A binder for the transcription elongation factor GreAB from Shewanella must fit two kinds of surface at once. Along the target's helices, small nonpolar patches lie among acidic and amide side chains, while the neighboring strands and loops offer hydrophobic groups and exposed backbone. The problem is to cover the nonpolar surface without leaving the polar groups short of partners. All structures here are computed, and all binding outcomes are predictions drawn from them, not measurements.

Target sequence: MPTKAQLMQQLQAMLSVQRQTALDAAQVAHNDATNEQSVAETQYDTIGLEAAYLAHGQSQRVADIDAILQQLASLLLRDFSSDDNIALTAIITLEGGMTCWLLPACGGYKLSNDNIIVITPQSPLGKKLDGAMVNDTLDDGRKIISIS

Starting binder sequence: GDEDEDEAFEELIEKMIEQFEELLKSLKDNTPQSEAELEEYADVNDDNFAEEARDFAEDMYHFAKRLLRRYRRRNSQ

Structure prediction before any mutation:
């Protein structure tokens, strides 16, 4: 089992790749927009208009990723024992073998070769788990097996 | 000159397309693929992030392919 620090690094690396790809794409679009032949051709096709639209979308994408990275960087990754209530940063295993990580963002992201699924407190599953304890049975019939 | 810059830029576009192909594969493998999966694990009002990531990556991939055709056409003339 990877540590929480290792899992967080994996999640942050995935987001960082997305961020860098958006930045690189914005640079390519900018280079085309300043190309003399491309400027002349803009009156005859829609590539220039699409480039401007996508550049705006990529800027918003970068901003959204940065906000998530800042949120994740501010988390204190707690260690939990079976005496603790489930709260943010807990890793929980449910009866049936599902393992999930309670985080404030990135719900549905899969880590550790799909062995761990991120869930958020406001999600249907997150609402069931937040504040619960090991050995509680959820209203969908699944028992909480472990916490870490 | 300008032809050399356009040929170098064509190669840059090709590399970017490869990066988006890898990113789309990673997003397919590591983020929710269906509304039902997303709805269980995320608040859909706050967490369209994964879907938006895939949509923009797809849009950028298709844009890059159209741009590549533009520069291949120029550089072959």
């Amino acid at each position: 089992m990877p540590t929480k620090a290792q899992l967080m690094q994996q999640l942050q690396a995935m987001l960082s790749v997305q961020r860098q790809t958006a930045l690189d794409a914005a640079q390519v679009a900018h280079n085309d927009a300043t190309n003399e032949q491309s400027v002349a051709e803009t009156q005859y096709d829609t590539i220039g208009l699409e480039a401007a639209y996508l550049a705006h979308g990529q800027s918003q994408r970068v901003a959204d990723i940065d906000a998530i990275l800042q949120q994740l960087a501010s988390l204190l990754l707690r260690d939990f024992s079976s005496d603790d209530n489930i709260a943010l940063t807990a890793i929980i295993t449910l009866e049936g073998g599902m393992t999930c990580w309670l985080l404030p963002a990135c719900g549905g992201y899969k880590l550790s070769n799909d062995n761990i699924i991120v869930i958020t407190p406001q999600s249907p599953l997150g609402k069931k788990l937040d504040g619960a304890m090991v050995n509680d049975t959820l209203d969908d019939g699944r028992k909480i097996i472990s916490i870490s | 000159g300008d032809e050399d810059e356009d040929e170098a830029f064509e190669e840059l576009i090709e590399k970017m397309i490869e990066q988006f192909e890898e990113l789309l594969k990673s997003l397919k493998d590591n983020t929710p693929q269906s509304e039902a999966e997303l709805e269980e694990y995320a608040d859909v009002n706050d967490d369209n992030f994964a879907e938006e990531a895939r949509d923009f990556a797809e849009d950028m991939y298709h844009f890059a392919k159209r741009l590549l055709r533009r520069y291949r056409r120029r550089n072959s003339q």

The binder has 77 residues and three helices. Each variant is compared with the parent sequence, the best design up to that point, and every replacement is in the binder.

The first variant combines Glu52 to Arg, Asp59 to Trp and Arg74 to Gln, all in helix 3, and is predicted to bind much more weakly. In the parent, Glu52 lies near the like charge of target Asp64, and Asp59 rests against target Leu54. Arg74 forms a salt bridge with target Glu41 and hydrogen bonds with target Asn35 and Ser38. Glutamine cannot keep the salt bridge, but the variant has no reliable modeled position, so the cause is unresolved.

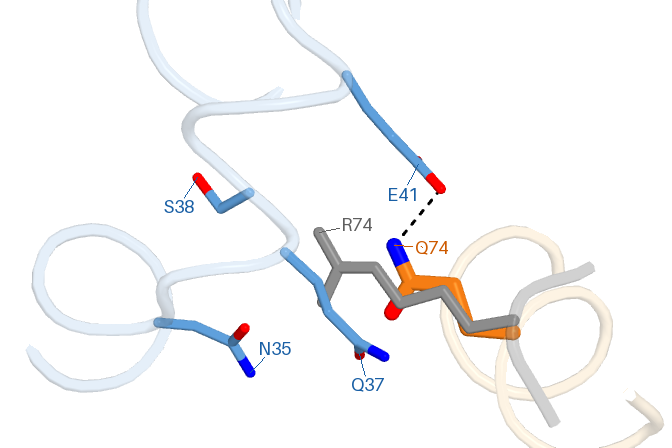
Arg74 to Gln, with the old side chain gray, the new one orange, and target Asn35, Gln37, Ser38 and Glu41 blue. These views use one predicted model apiece and draw its polar contacts as dashes; the description keeps to bonds found in a majority of the models.

Asn30 to Glu, Glu37 to Arg and Asp47 to Ser together have a strongly negative predicted effect. The parent holds target Lys110 through a backbone hydrogen bond from Asn30 and a salt bridge from Glu37, while Asp47 bonds to the backbone of target Gly107. Arginine might repel the lysine, although the new complex is too uncertain to show this.

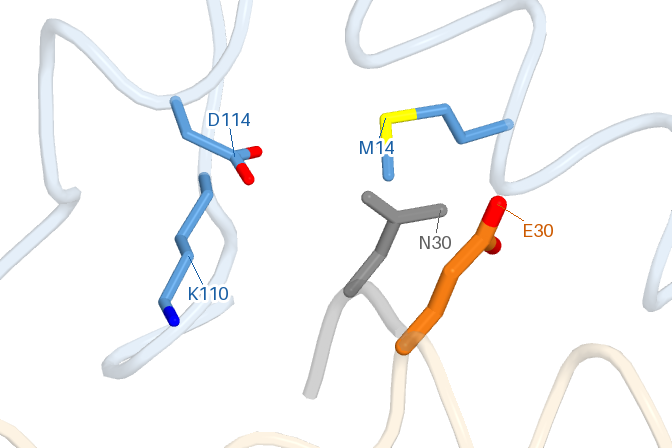
Asn30 to Glu, with target Met14, Lys110 and Asp114.

Predicted binding is much weaker with Phe9 to Arg, Leu38 to Lys and Ala53 to Asp, one in each helix. Phe9 lies against target Val28, Asn31 and Asp32, whereas arginine only grazes the surface. Position 38 has little contact in either form. Asp53 gains a salt bridge to target Arg61 and a hydrogen bond to target Tyr109, so new polar contacts do not guarantee a net gain.

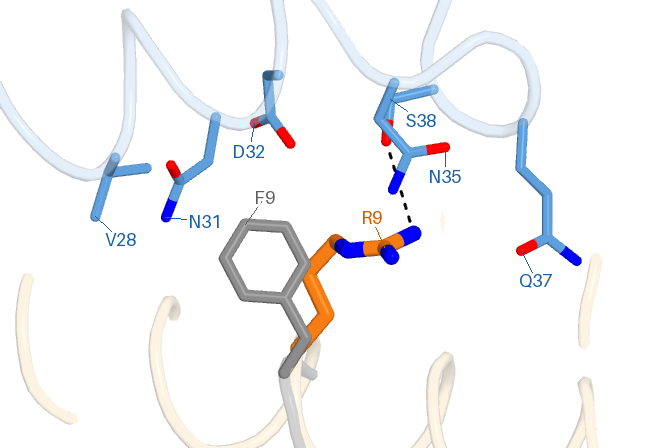
Phe9 to Arg, with target residues including Val28, Asn31, Asp32 and Asn35.

Tyr41 to Asn, in helix 2, is predicted to weaken binding. The tyrosine sits among target Met98, Gly108, Ile117, Ile119 and Leu125, and its backbone pairs with that of target Thr120. Asparagine merely brushes Ile117 and is probably too polar for this hydrophobic patch.

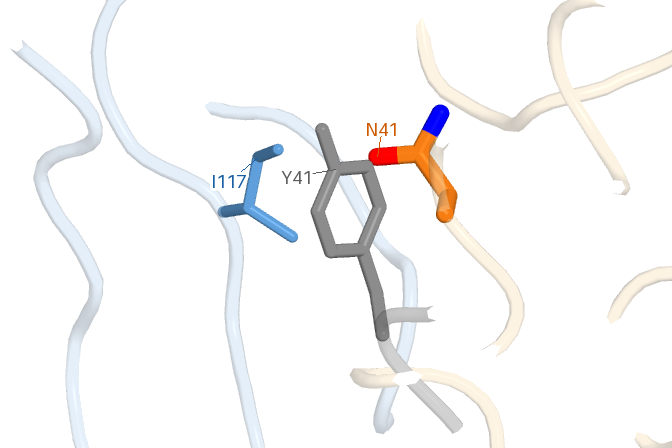
Tyr41 to Asn beside target Ile117, with the old binder laid onto the new pose.

With Leu23 to Phe, in helix 1, predicted binding is much weaker. The ring keeps leucine's contacts with target Gln18 and Thr21 and adds target Val17, but binder Met16 loses contact with target Ala25. The extra bulk may disturb the seating of the helix.

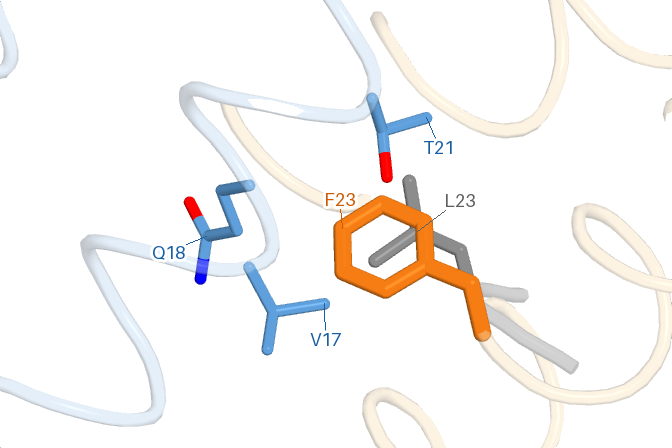
Leu23 to Phe, with target Val17, Gln18 and Thr21.

Glu39 to Lys, in helix 2, leaves predicted binding about the same. Both side chains only skim target Pro124, which probably explains why reversing the charge matters so little. The parent sequence is retained.

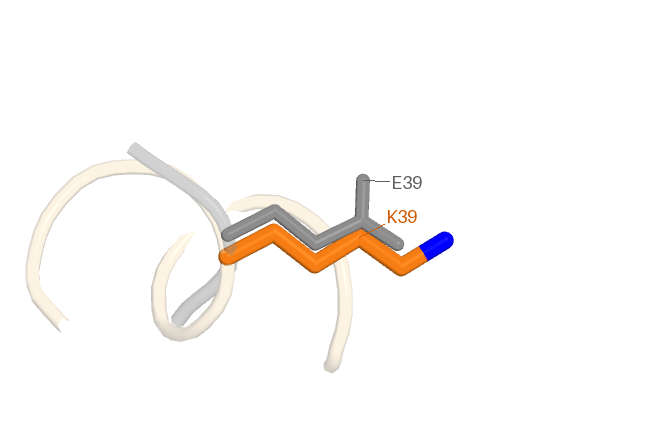
Glu39 to Lys, with no target residue close enough to draw.

Asp29 to Gly has a negative predicted effect. Either residue makes only marginal contact with target Lys110 and Asp114, so the local contacts do not explain the result. Glycine's flexibility may loosen the end of helix 1.

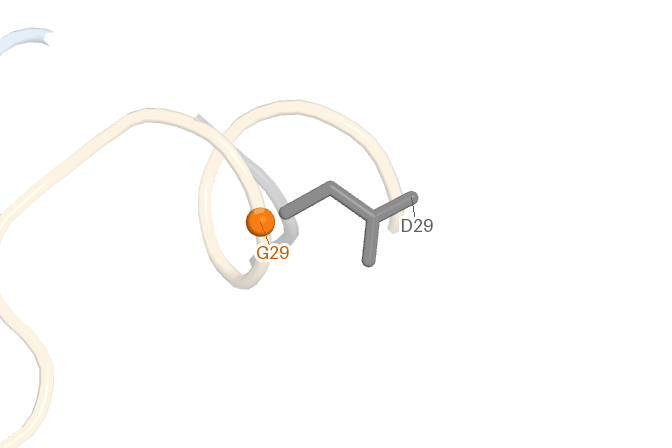
Asp29 to Gly, with no target residue within drawing range.

The variant with Glu40 to Ser, in helix 2, is predicted to bind more weakly. Glu40 forms a salt bridge with target Arg142 and a backbone hydrogen bond with target Leu125. Serine has neither, and binder Tyr41 also loses some packing. Binder Asp43 takes over the bond to Leu125, suggesting that the segment slips without its charged anchor.

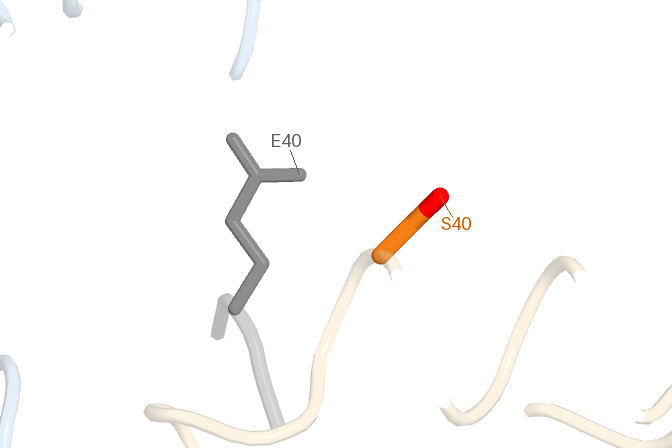
Glu40 to Ser, with the old binder superimposed on the new pose.

Gly1 to Ser, Pro32 to Ala and Tyr41 to Lys are together predicted to weaken binding. Position 1 stays off the interface. Ala32 lacks the loop proline's contact with target Gly108, and Lys41 finds no steady partner. A charge is probably unsuited to the patch that tyrosine occupied, though the effects cannot be separated.

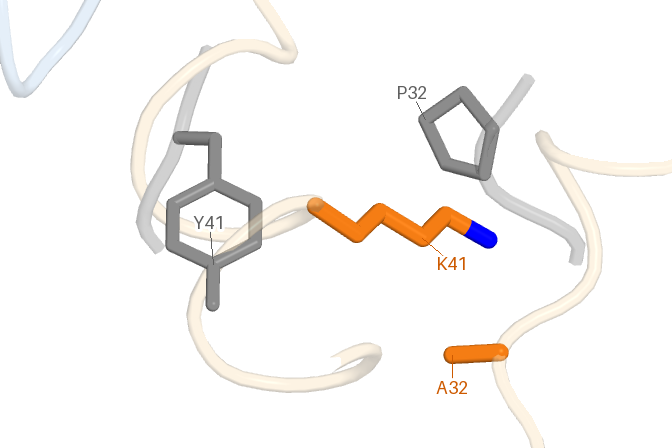
Tyr41 to Lys and Pro32 to Ala, with the old binder laid onto the new pose.

A variant carrying Asp29 to Asn, Glu37 to Val and Arg70 to Lys is predicted to bind much more weakly. Arg70, in helix 3, bridges target Asp32, Glu41 and Asp45 and hydrogen-bonds to target Ser38. Lysine's compact amino group may not span this acidic cluster as a guanidinium does, and Val37 cannot form a salt bridge with target Lys110. No dependable complex emerges to test either explanation.

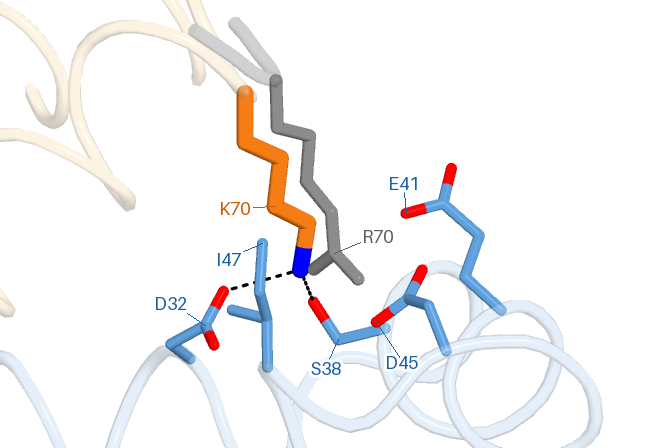
Arg70 to Lys, with target Asp32, Ser38, Glu41, Asp45 and Ile47.

For Arg66 to Tyr, in helix 3, the predicted effect is negative. A salt bridge with target Glu50 gives way to packing against target Ile47, apparently a poor exchange on this acidic surface.

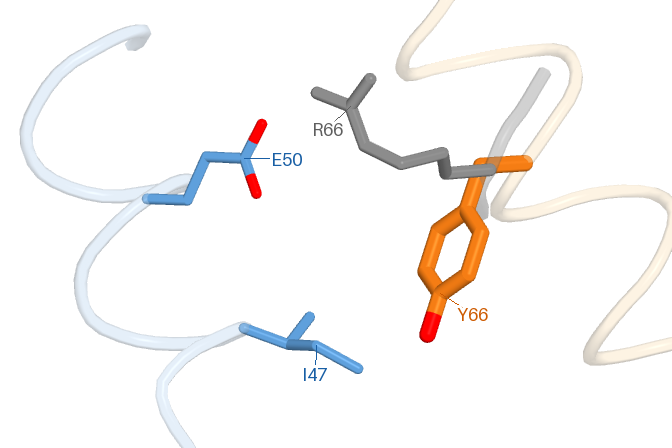
Arg66 to Tyr, with target Ile47 and Glu50.

Tyr41 to Arg gives weaker predicted binding. Arginine makes no lasting contact with the target, and binder Thr31 and Pro32 lose their hold on target Tyr109 and Gly108. As with asparagine and lysine, a polar side chain seems unable to settle on the hydrophobic patch.

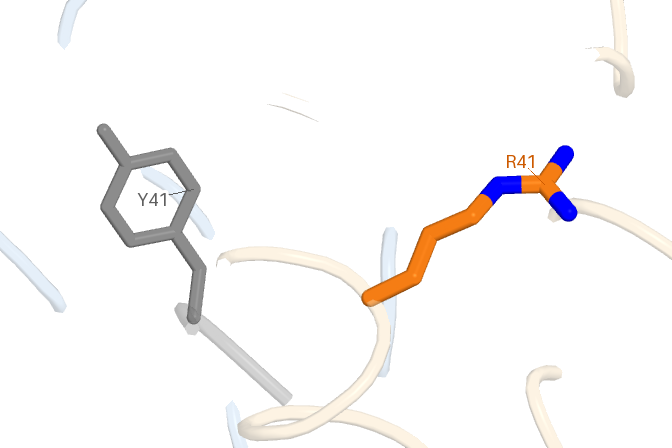
Tyr41 to Arg, with the old binder superimposed on the new pose.

Met16 to Gln, in helix 1, is predicted to strengthen binding. Glutamine preserves methionine's packing against target Ala25 and Val28, reaches target Asp24, and hydrogen-bonds to the backbone of Ala25. Its similar length probably lets it add a polar interaction without disturbing the fit. This variant becomes the parent sequence.

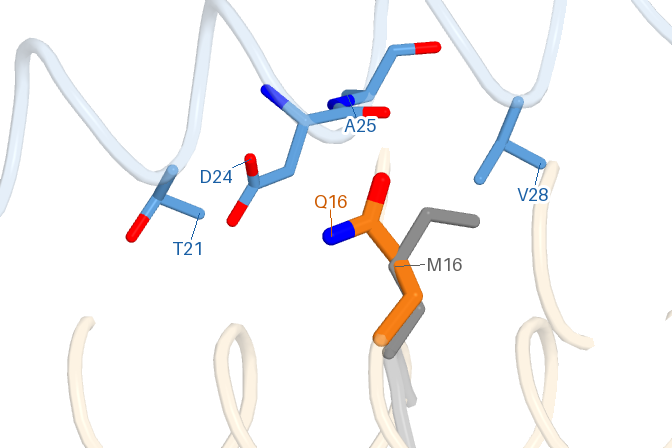
Met16 to Gln, with target Thr21, Asp24, Ala25 and Val28.

Combining Glu10 to Ile, Leu12 to Tyr and Tyr41 to Val has a negative predicted effect. Position 10 has no steady contact before or after. Tyr12 keeps leucine's contact with target Val28 and adds hydrogen bonds to that residue's backbone and to target Asn31. Val41 still meets target Ile117 and Ile119, but lacks this parent's wider packing and its backbone hydrogen bonds to target Thr120 and Ser123.

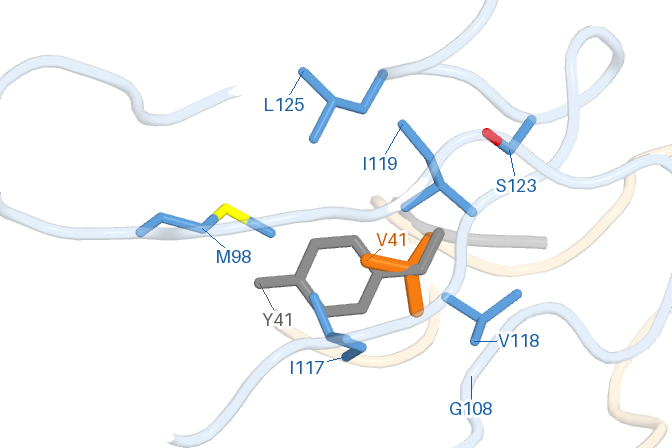
Tyr41 to Val, with target residues including Ile117, Ile119 and Ser123.

With Leu12 to Tyr, Tyr41 to Val and Ala53 to Gln, predicted binding is much weaker. Tyr12 now touches target Val28 without hydrogen bonding, Val41 again reaches only the target isoleucines, and position 53 remains peripheral. Binder Arg70 also loses its salt bridge to target Glu41, which may contribute.

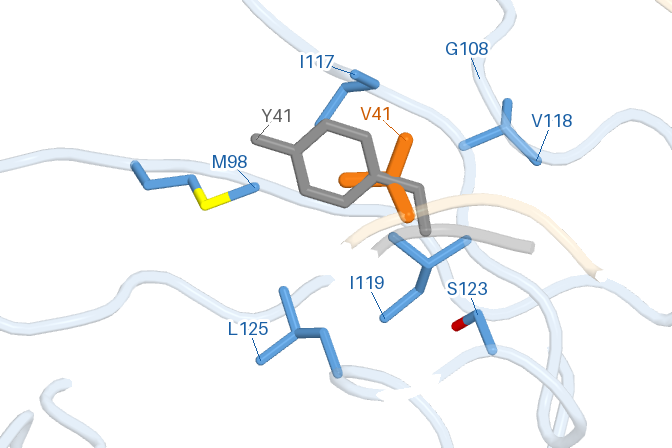
Tyr41 to Val, with target residues including Met98, Ile117, Ile119 and Leu125.

Ser26 to Gln, in helix 1, is predicted to be roughly neutral. The longer side chain reaches target Met14, where serine had no steady partner, but the contact appears to add little and the replacement is not kept.

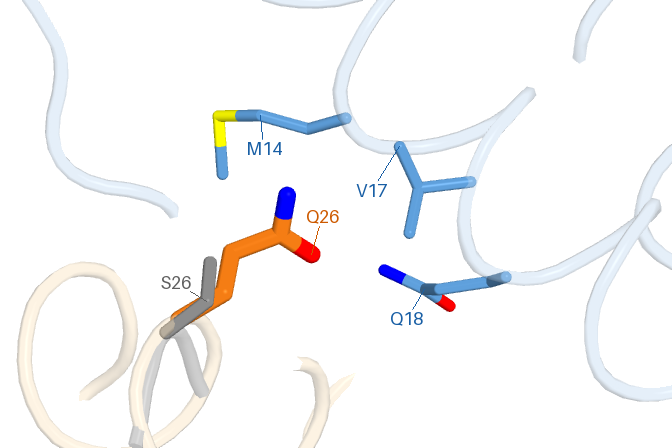
Ser26 to Gln, with target Met14, Val17 and Gln18.

Leu12 to Tyr alone is predicted to weaken binding greatly. Contact with target Val28 persists, but binder Tyr71 loses its packing against target Asp32, and binder Arg74 its hydrogen bond to target Asn35. The larger ring on helix 1 may unsettle helix 3. It may also have burdened both earlier combinations containing it, to a degree that depends on the accompanying replacements.

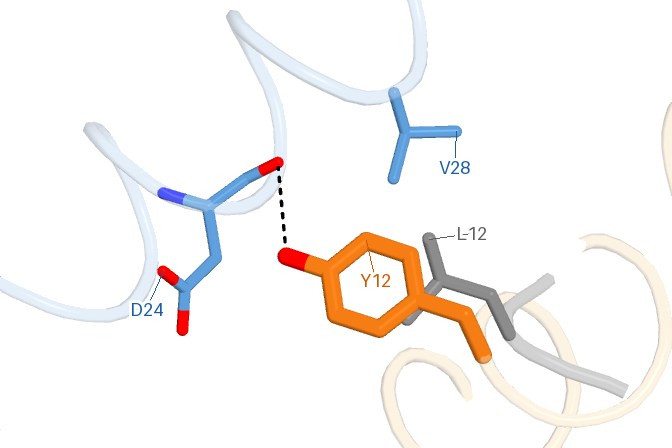
Leu12 to Tyr, with target Asp24 and Val28.

A variant carrying Pro32 to Val, Tyr41 to Val and Met60 to Asp is predicted to bind more tightly. Val32, which has the backbone NH that proline lacks, pairs with the backbone of target Gly108 and extends its packing to target Lys110 and Ile117. Val41 covers target Ile117 and Ile119, this time keeping the backbone bonds to target Thr120 and Ser123. In helix 3, Asp60 gives up methionine's contacts with target Ala25 and Leu54 and gains a hydrogen bond to target Gln58. The loop after helix 2 also changes its contacts: binder Phe49 loses hydrophobic packing, while binder Asn48 bonds to target Arg61. No single replacement can be credited, and all three are kept.

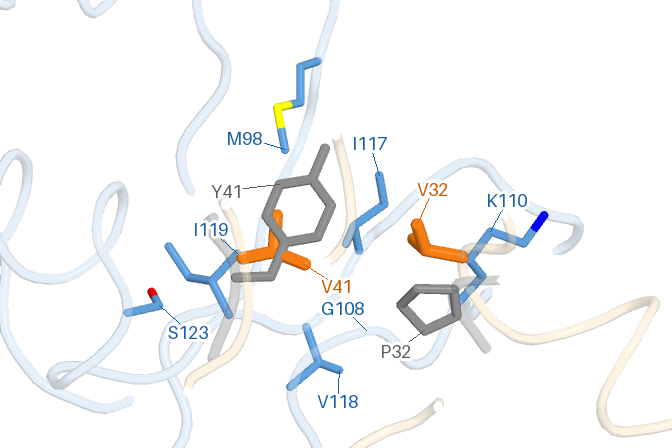
Tyr41 to Val and Pro32 to Val, with target residues including Gly108, Lys110, Ile117 and Ile119.

The best design thus carries Gln16, Val32, Val41 and Asp60. Its interface is modeled with confidence, and it is predicted to bind much more tightly than the starting binder.

Final binder sequence: GDEDEDEAFEELIEKQIEQFEELLKSLKDNTVQSEAELEEVADVNDDNFAEEARDFAEDDYHFAKRLLRRYRRRNSQ

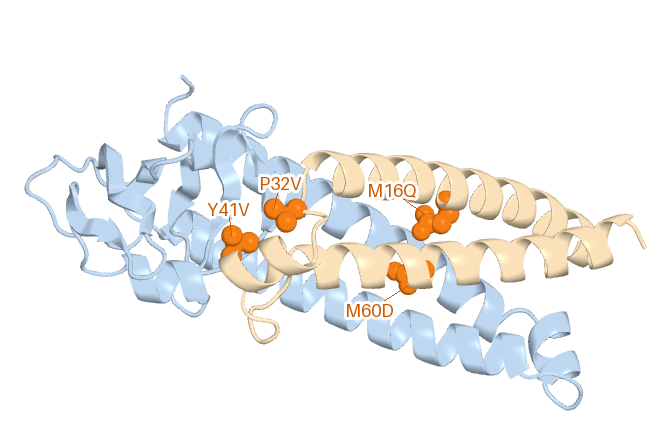
The final complex, with the target pale blue, the binder pale orange, and side chains that differ from the start as orange spheres.

The predictions favor a different chemistry for each part of this target. Along binder helix 1, they favor close packing by Phe9, Leu12 and Leu23, with a hydrogen-bonding glutamine at 16. Aromatic rings at 12 or 23 are strongly disfavored, and glycine at 29 is also unfavorable.

Against the target's acidic surface, the favored designs keep arginines at binder positions 66, 70 and 74, although only 66 is tested alone. Binder Glu40 supplies the opposite pairing with target Arg142.

At the target's strands and loops, the predictions favor backbone hydrogen bonds supported by nonpolar packing. Binder position 41 needs a hydrophobic surface, from tyrosine or from valine in the company of Val32 and Asp60, while asparagine and positive charges there are disfavored. Throughout, an added contact is no assurance of stronger predicted binding, particularly when established packing or salt bridges are lost in exchange.